# Nanobody mutations at the surface of an ester cyclase

The target is an ester cyclase from a Dehalococcoidia bacterium.

Target sequence: MSSVEENIEVVRRLEEVFNQGNFEILQELITPDYVLHEINQDFIGQEGLKRLVNHLRIPFPDYHQTIEKILGEGDMVVIFYTIRGTFKNELMGIPPTGKQFELNEAVLSRFENGKQAEVWVYYDTLTFYRQLGINPPDIKPI

Starting nanobody, numbered sequentially along the chain: QVQLVETGGGLVQPGGSLRLSCTASGFFLFPLWRTWYRQAPGKQRELVAVIDAVLGERNYTDSVRGRFTISRDNTKNMVYLQMNSLKPEDTAVYYCNVWGSKSWGQGTQVTVSS

The two are predicted to dock like this:
């Protein structure tokens, strides 16, 4: 069984994946059956996580997440991040606005034998969209 | 890249019903607002319906309110448009999308004619 401190160190090394797009280290850090739970979509394994990170870093080439708080107990680690970026390239067909975002994000993760195995992500999606300049729709005739 | 595929269109008599389906892939972020648009010949594309994918709140353009229902299945990334009491003025190519996107599928033709 990996210690809490060993699991926290894996979280710190995973920052290179998100902040630098360094996928070479993934096999050391995540399990083969890794799952990241977004609100309505799971990202599975190394390929799933690579897809998530690429989709994040393409619209926001300066994407950066900073650990603000990190706590562990047993096989679980909880992280609070500040996430930042600038909306510079198309996101899901939406043209960039050039606006910057800065959000708080909470992440719960579960570990198996010193590798991250399962992740749950929480953030204020409406605030995120509003910071990007994507306002709620208003149905009117064109 | 987001890929959108609309299905379920067809020819129907006035007063009839159709159910459109939207298959979508390539989403990075959870798309907060899912939409249906339509474009009649010689007209601009218009927003028809929108659903808040988290809260389930819905809104419609006035001409379809009470006749059309937008719905979603978040686990399958599916969005639907149930169209009841169809009228000739509903004839159009129908497109699904996420709010704010400029990327379009091919759409599905709905023709209401006797």
């Amino acid at each position: 069984m990996s210690s809490v401190e060993e699991n926290i160190e894996v979280v710190r090394r995973l920052e290179e994946v998100f902040n630098q797009g360094n996928f070479e280290i993934l096999q050391e850090l995540i399990t083969p059956d890794y799952v990241l739970h977004e609100i309505n979509q799971d990202f599975i394994g190394q390929e799933g996580l690579k897809r998530l990170v690429n989709h994040l870093r393409i619209p926001f080439p300066d994407y950066h997440q900073t650990i603000e708080k990190i706590l562990g107990e047993g096989d679980m680690v909880v992280i609070f991040y500040t996430i930042r970026g600038t909306f510079k390239n198309e996101l899901m067909g939406i043209p960039p606005t050039g606006k910057q975002f800065e959000l708080n994000e909470a992440v719960l993760s579960r570990f198996e034998n010193g590798k991250q195995a399962e992740v749950w992500v929480y953030y204020d999606t409406l605030t995120f969209y509003r910071q990007l300049g994507i306002n709620p729709p208003d149905i009117k005739p064109i | 890249q987001v890929q959108l595929v609309e299905t379920g269109g067809g020819l129907v008599q006035p007063g009839g019903s159709l159910r459109l389906s939207c298959t979508a892939s390539g989403f990075f972020l959870f798309p907060l607002w899912r939409t249906w648009y339509r474009q009649a010949p010689g007209k601009q594309r218009e927003l028809v319906a929108v659903i808040d994918a988290v809260l389930g709140e819905r809104n419609y353009t006035d001409s379809v309110r009470g006749r059309f229902t937008i719905s979603r299945d978040n686990t399958k990334n599916m969005v639907y448009l149930q169209m009841n009491s169809l009228k000739p003025e509903d004839t159009a190519v129908y497109y699904c999308n996420v709010w704010g996107s400029k990327s379009w599928g091919q759409g599905t033709q709905v023709t209401v004619s006797s």

Every structure and outcome here is a computed prediction, and none has been checked by experiment.

## CDR1 and the surface around target Tyr129

The first step, Phe30→Leu in the binder's CDR1, is predicted to leave the complex about as stable as before. Like phenylalanine, leucine packs against target Asn40 and hydrogen-bonds through its backbone to Tyr129. It adds a contact with target Ile39, while binder Asn74 loses touch with Asn40. In this pose, the aromatic ring seems dispensable. The starting design remains the incumbent, the best so far and the basis for the next mutation.

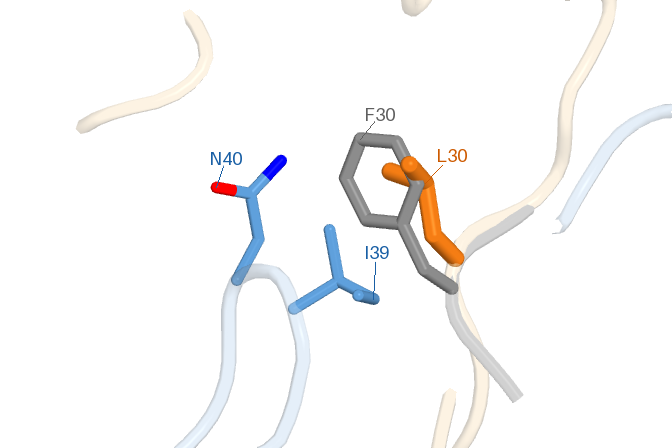
Phe30→Leu beside target Ile39 and Asn40, with the old side chain gray, the new one orange and target residues blue. Throughout, dashed lines are the polar contacts of just the one model drawn; only those that persist from model to model count as bonds in the text.

Our model suggests that Pro31→Ala hinders recognition of the target. This CDR1 proline only grazes target Met92 and Tyr129, whereas alanine forms backbone hydrogen bonds to Asn40 and Tyr129. Other contacts come and go, and binder Ser101 loses its bond to target Gly93. Proline restricts the backbone, so its value may lie in shaping the loop, and it stays.

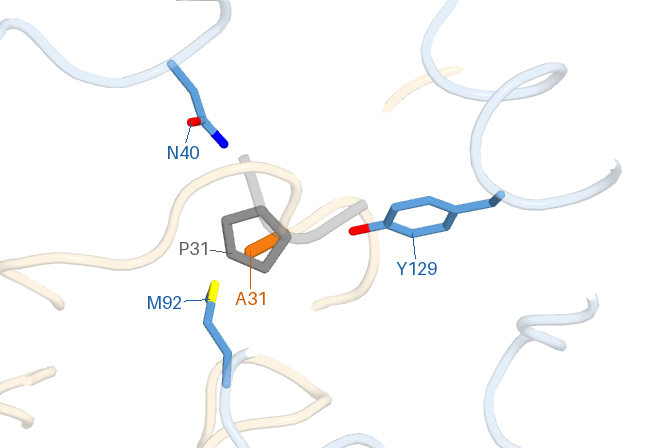
Pro31→Ala with target Asn40, Met92 and Tyr129.

For Trp33→Phe, the predicted effect on binding is strongly unfavorable. The CDR1 tryptophan lies against target Leu126 and Tyr129 on a helix and Pro136 and Pro137 on a loop. With phenylalanine, no reliable bound arrangement emerges. A single ring is probably too small to span this hydrophobic patch.

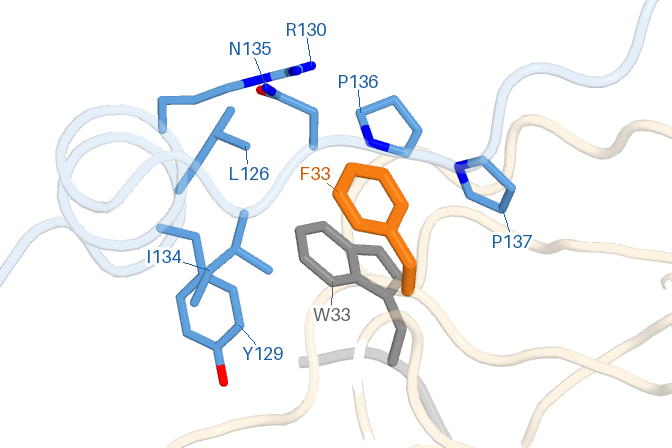
Trp33→Phe among target Leu126, Tyr129, Pro136 and Pro137.

## CDR3 and the target's Met92–Pro95 loop

Owing to Gly100→Asn, the modelled complex weakens sharply. This CDR3 glycine only brushes target Gly93, Ile94 and Pro95, yet the variant cannot be placed with confidence. There may be no room for a side chain, or the loop may need a backbone bend that glycine adopts most easily.

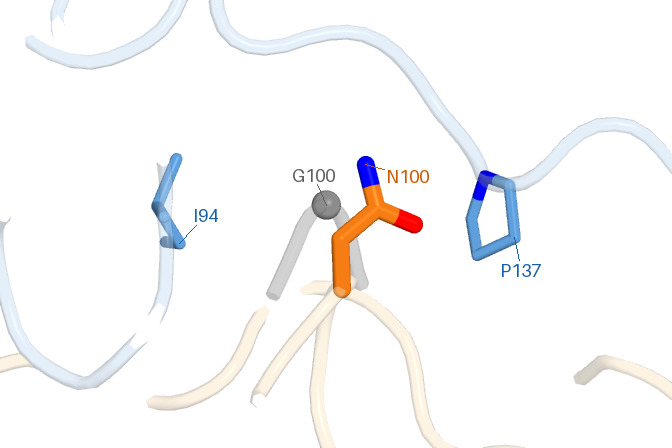
Gly100→Asn near target Ile94 and Pro137.

The model suggests that Ser101→Ile severely hinders recognition. Serine, next along CDR3, hydrogen-bonds to the backbone of target Met92 and Gly93 and sits against Gly93. Isoleucine has no hydroxyl and adds branched bulk, either of which could explain why the variant finds no dependable pose.

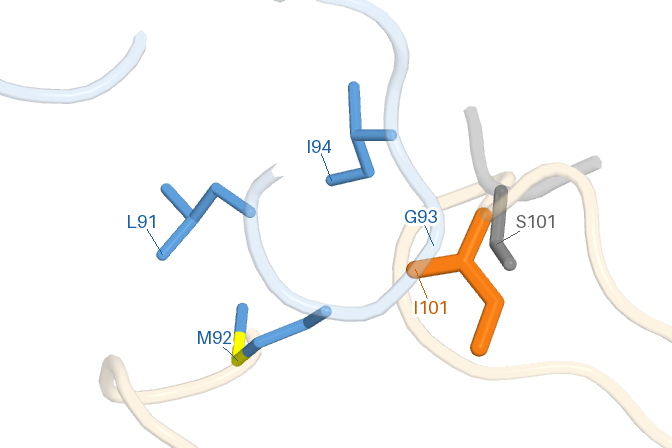
Ser101→Ile, with the variant laid onto the earlier design's pose, beside target Leu91, Met92, Gly93 and Ile94.

Ser101→Leu also has a strongly unfavorable predicted effect. Leucine branches farther from the backbone than isoleucine, but its placement on the target is again uncertain. Exposed backbone offers polar groups, which a small hydrogen-bonding side chain is likely to suit better than a hydrocarbon.

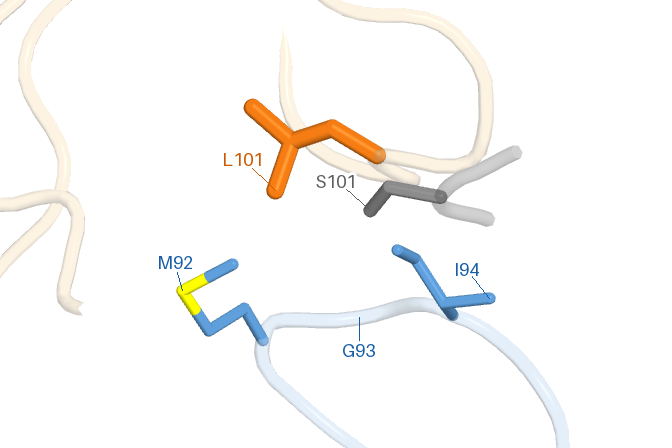
Ser101→Leu beside target Met92, Gly93 and Ile94.

## Across the CDR1 and CDR3 contact surfaces

With Phe28→Lys, the complex is expected to weaken. This CDR1 phenylalanine packs against Leu52, His55 and Leu56 on a target helix. Lysine ends up away from that patch, only skimming Asn40 and Gln41. The charged side chain apparently gives up hydrophobic packing and finds little in return.

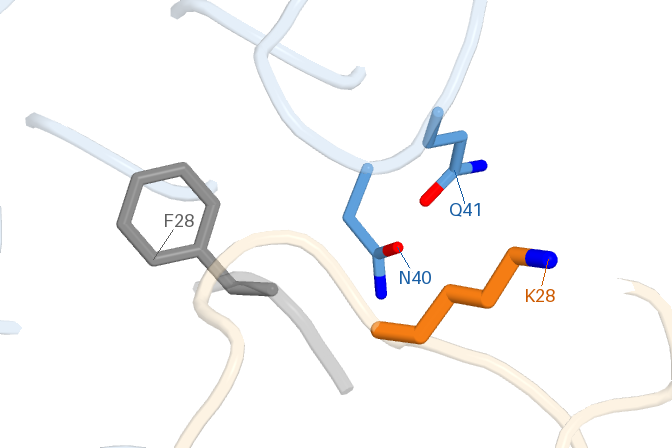
Phe28→Lys, with the old binder laid onto the new pose, near target Asn40 and Gln41.

Our model suggests that Trp99→Phe greatly impairs recognition. The CDR3 tryptophan hydrogen-bonds to the backbone of target Asn135 and rests on Pro137, while the variant has no convincing bound structure. Phenylalanine lacks both the indole NH and the larger ring surface, and this step cannot separate the two losses.

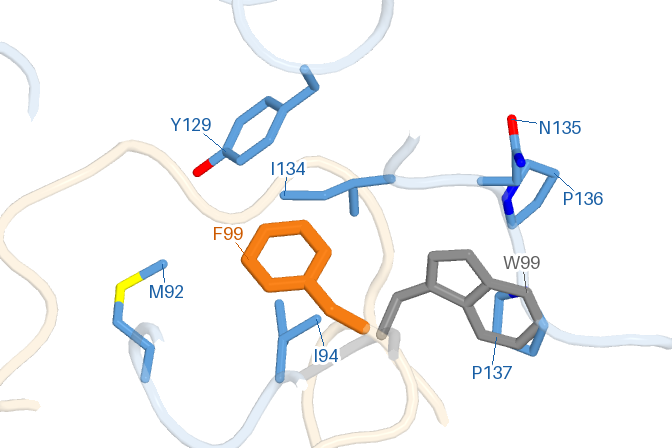
Trp99→Phe with target Ile94, Tyr129, Asn135, Pro136 and Pro137.

For Ser103→Gly in CDR3, the computed effect on binding is unfavorable. Serine makes glancing contact with target Glu90 and Gly93, and glycine makes no lasting contact. Binder Lys102 gains a salt bridge to target Glu90, but both it and binder Ser101 lose their hydrogen bonds to the Gly93 backbone. Extra flexibility may unsettle CDR3, and the new charge pair does not appear to compensate.

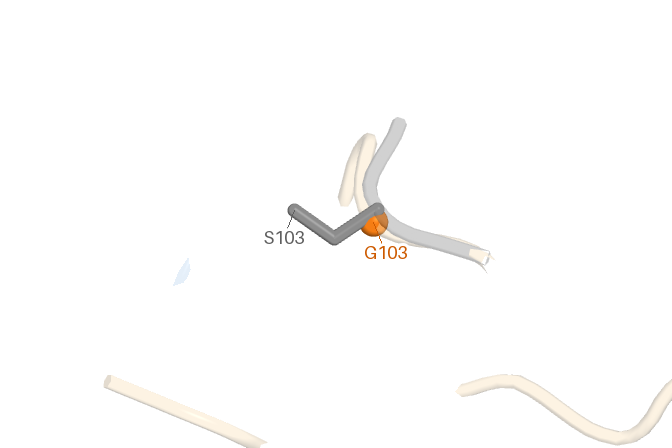
Ser103→Gly, with the old binder laid onto the new pose and no target residue close enough to be drawn.

Owing to Phe27→Tyr, the predicted complex becomes much weaker. This CDR1 phenylalanine packs on target Met92 and bonds through its backbone to Gln41. Tyrosine adds only a hydroxyl, yet leaves the binding pose unresolved. The group may be awkward to accommodate, though the contacts do not show why the penalty is so large.

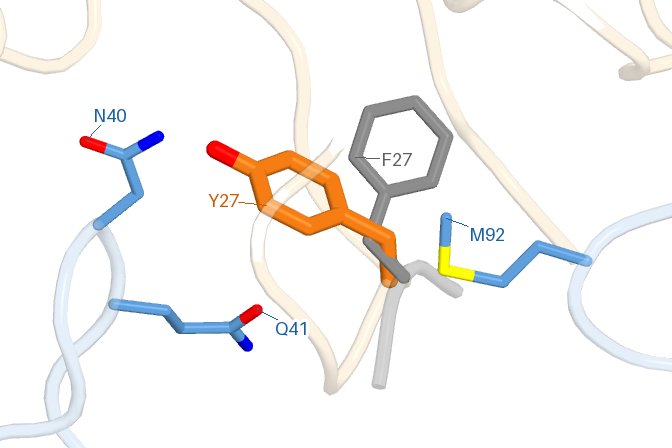
Phe27→Tyr near target Asn40, Gln41 and Met92.

The model suggests that Gly100→Asp badly disrupts recognition. As with asparagine, glycine's light touch on target Gly93, Ile94 and Pro95 gives way to an uncertain pose. Since neutral and charged replacements fare alike, space or backbone geometry is a likelier cause than charge.

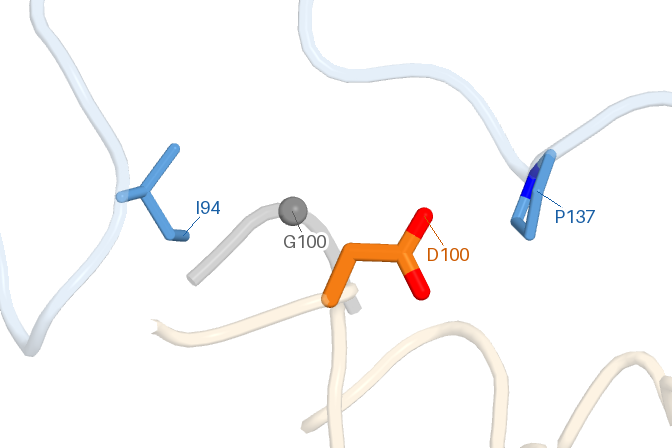
Gly100→Asp near target Ile94 and Pro137.

Leu32→Arg in CDR1 is predicted to be unfavorable for binding. Arginine preserves leucine's packing on target Tyr129 and adds a hydrogen bond to Thr125, but binder Ser101 loses its bond to target Gly93. The longer, charged side chain may disturb the overall fit more than its new bond is worth.

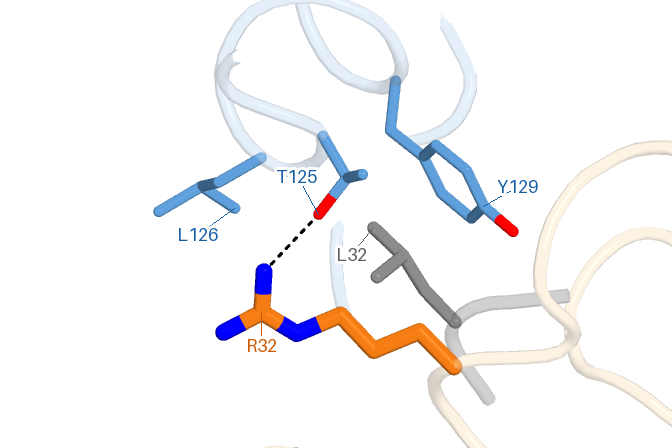
Leu32→Arg beside target Thr125, Leu126 and Tyr129.

Owing to Phe28→Ile, the modelled complex strengthens. Position 28 leaves target Leu52, His55 and Leu56, and instead packs on Met92 and bonds through its backbone to Gln41. Those are the contacts binder Phe27 makes in the starting design, which suggests that CDR1 has shifted along the target. Lysine also leaves the helix, but isoleucine finds a new hydrophobic partner, which may explain their different outcomes. This variant becomes the incumbent, and Ile28 is carried forward.

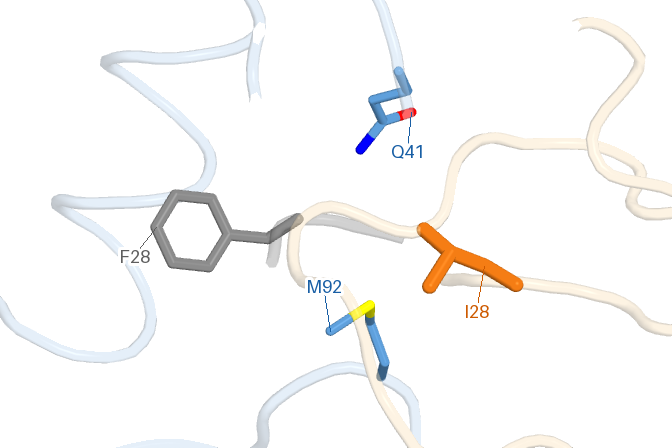
Phe28→Ile, with the old binder laid onto the new pose, beside target Gln41 and Met92.

Our model suggests that Lys102→Ser in CDR3 hinders recognition. The backbone-to-backbone hydrogen bond with target Gly93 survives, but the packing on Pro95 disappears. Binder Leu29 and Phe30 also lose target Leu56, and binder Trp99 loses Pro136. Lysine's long hydrocarbon stem probably supplies a contact that serine is too short to make.

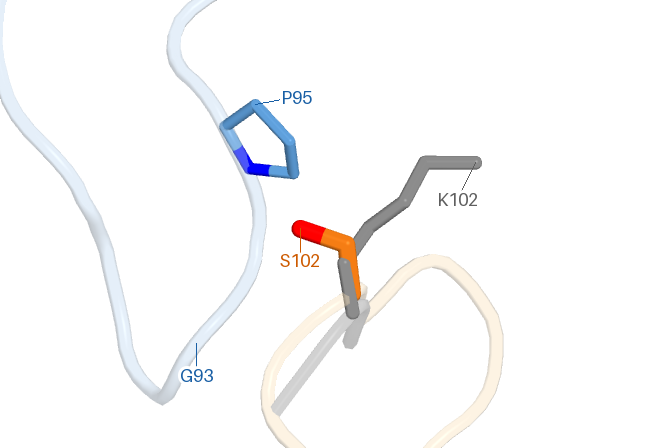
Lys102→Ser beside target Gly93 and Pro95.

For Leu32→Trp, the predicted effect is strongly unfavorable. In the incumbent, leucine touches target Met92 and Tyr129. Tryptophan keeps Tyr129 but trades Met92 for Leu126, which binder Trp33 no longer reaches. Binder Leu47 gains a contact with target Ile139. Taken with the arginine result, this suggests that position 32 has little room for anything larger than leucine.

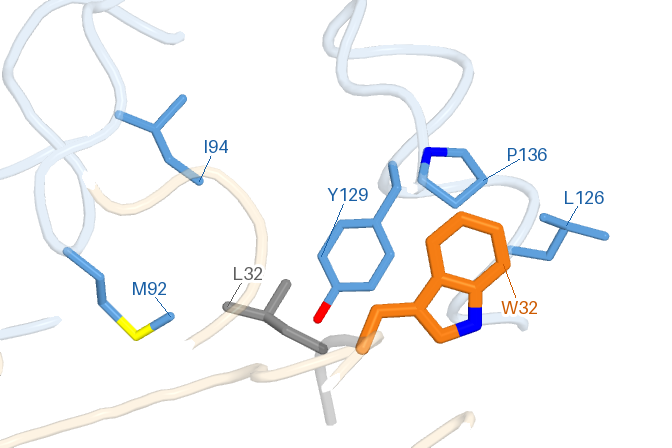
Leu32→Trp among target Met92, Leu126 and Tyr129.

With Ser101→Thr, the computed complex weakens greatly. The incumbent's serine bonds to the backbone of target Met92 and packs on Gly93, whereas threonine merely rests against Met92. Here too, binder Trp33 loses target Leu126 while binder Leu47 gains Ile139. A hydroxyl alone is evidently insufficient. All three replacements are bulkier than serine, so this site probably requires small size as well.

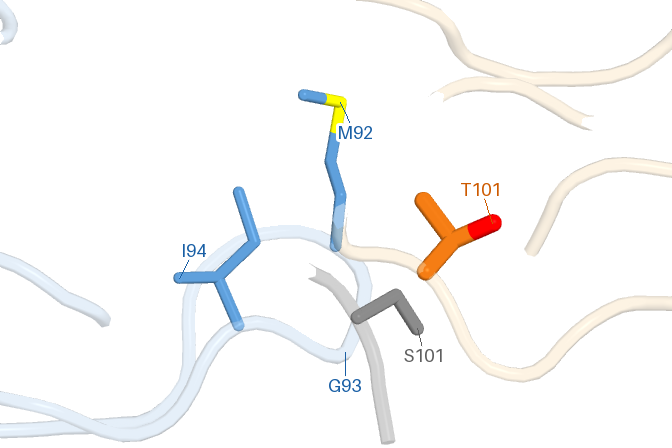
Ser101→Thr beside target Met92, Gly93 and Ile94.

## CDR2 at the edge of the interface

The model suggests that Leu55→Thr in the binder's CDR2 enhances recognition. Neither side chain makes steady contact with the target. Elsewhere, binder Leu32 gains packing on target Thr125, and binder Leu47 on Ile139. A smaller, polar residue may help the loop settle, but the contacts offer no direct explanation. The variant, carrying Ile28 and Thr55, becomes the incumbent.

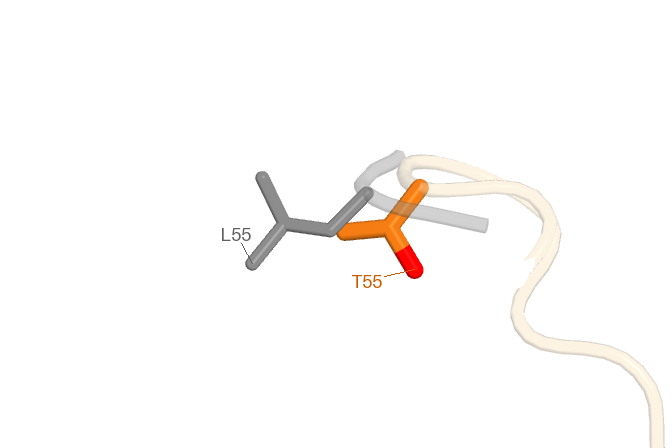
Leu55→Thr, with no target residue close enough to be drawn.

Glu57→Gly has an unfavorable predicted effect on binding. This CDR2 position also has no sustained target contact before or after the mutation. Even so, binder Pro31 loses its backbone hydrogen bond to target Asn40, and binder Val98 loses its packing on Met92. A more flexible CDR2 may support the neighboring loops less well, so Glu57 stays.

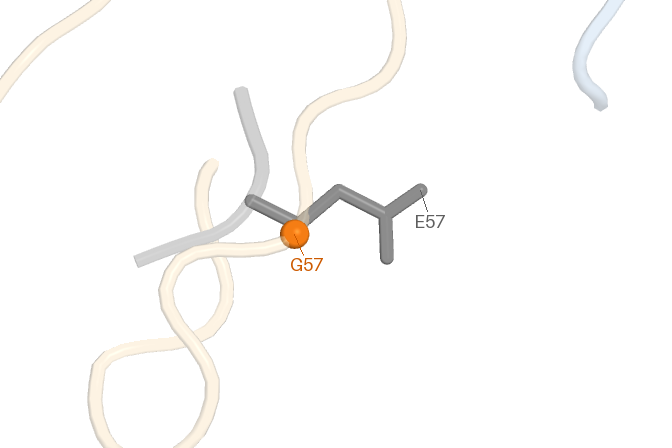
Glu57→Gly, with no target residue close enough to be drawn.

## The interface as a whole

The best design overall carries Phe28→Ile/Leu55→Thr. It is predicted to bind far better than the starting nanobody, with moderate confidence in its modelled interface.

Final sequence: QVQLVETGGGLVQPGGSLRLSCTASGFILFPLWRTWYRQAPGKQRELVAVIDAVTGERNYTDSVRGRFTISRDNTKNMVYLQMNSLKPEDTAVYYCNVWGSKSWGQGTQVTVSS

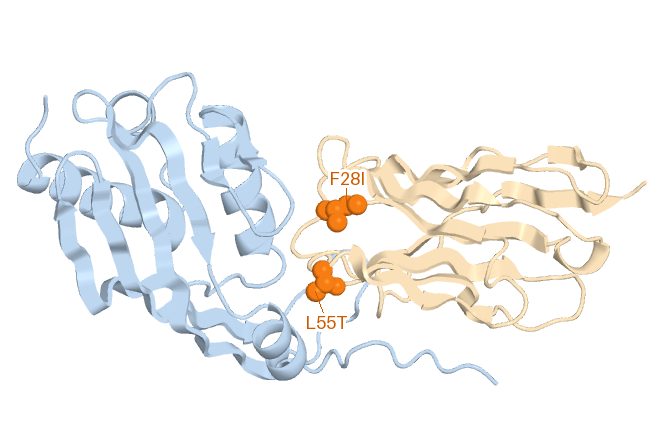
The whole final complex, with the target pale blue, the binder pale orange and the side chains that differ from the start as orange spheres.

The predictions favor a hydrophobic CDR1. Binder Ile28 lies on target Met92, while Phe27 now covers Phe43, Arg51, Leu52 and His55. Binder Phe30 contacts target Glu38, Leu56, Tyr123, Phe128 and Tyr129, so its earlier tolerance of leucine may not hold in this pose. Proline is preferred at binder position 31, and the medium-sized leucine at 32, against target Thr125 and Tyr129.

They also favor two tryptophans over smaller rings. Binder Trp33 spans target Leu126, Tyr129, Pro136 and Pro137, and Trp99 lies on the same prolines while bonding to the Asn135 backbone. Nearby, binder Leu47, Val50 and Asn59 pack on target Ile139.

Along the target's Met92–Pro95 loop, the model prefers a close CDR3 fit: glycine at 100, serine at 101 for backbone hydrogen bonds, and lysine at 102 to reach Pro95. Away from direct contact, it prefers threonine to leucine at binder position 55.

The changes to avoid, on these predictions, are added bulk at binder positions 32, 100 and 101, tyrosine at 27, lysine at 28, and glycine at 57 or 103. A new hydrogen bond or salt bridge is not enough by itself, since the favored designs preserve both the hydrophobic packing and CDR3's bonds to the target backbone.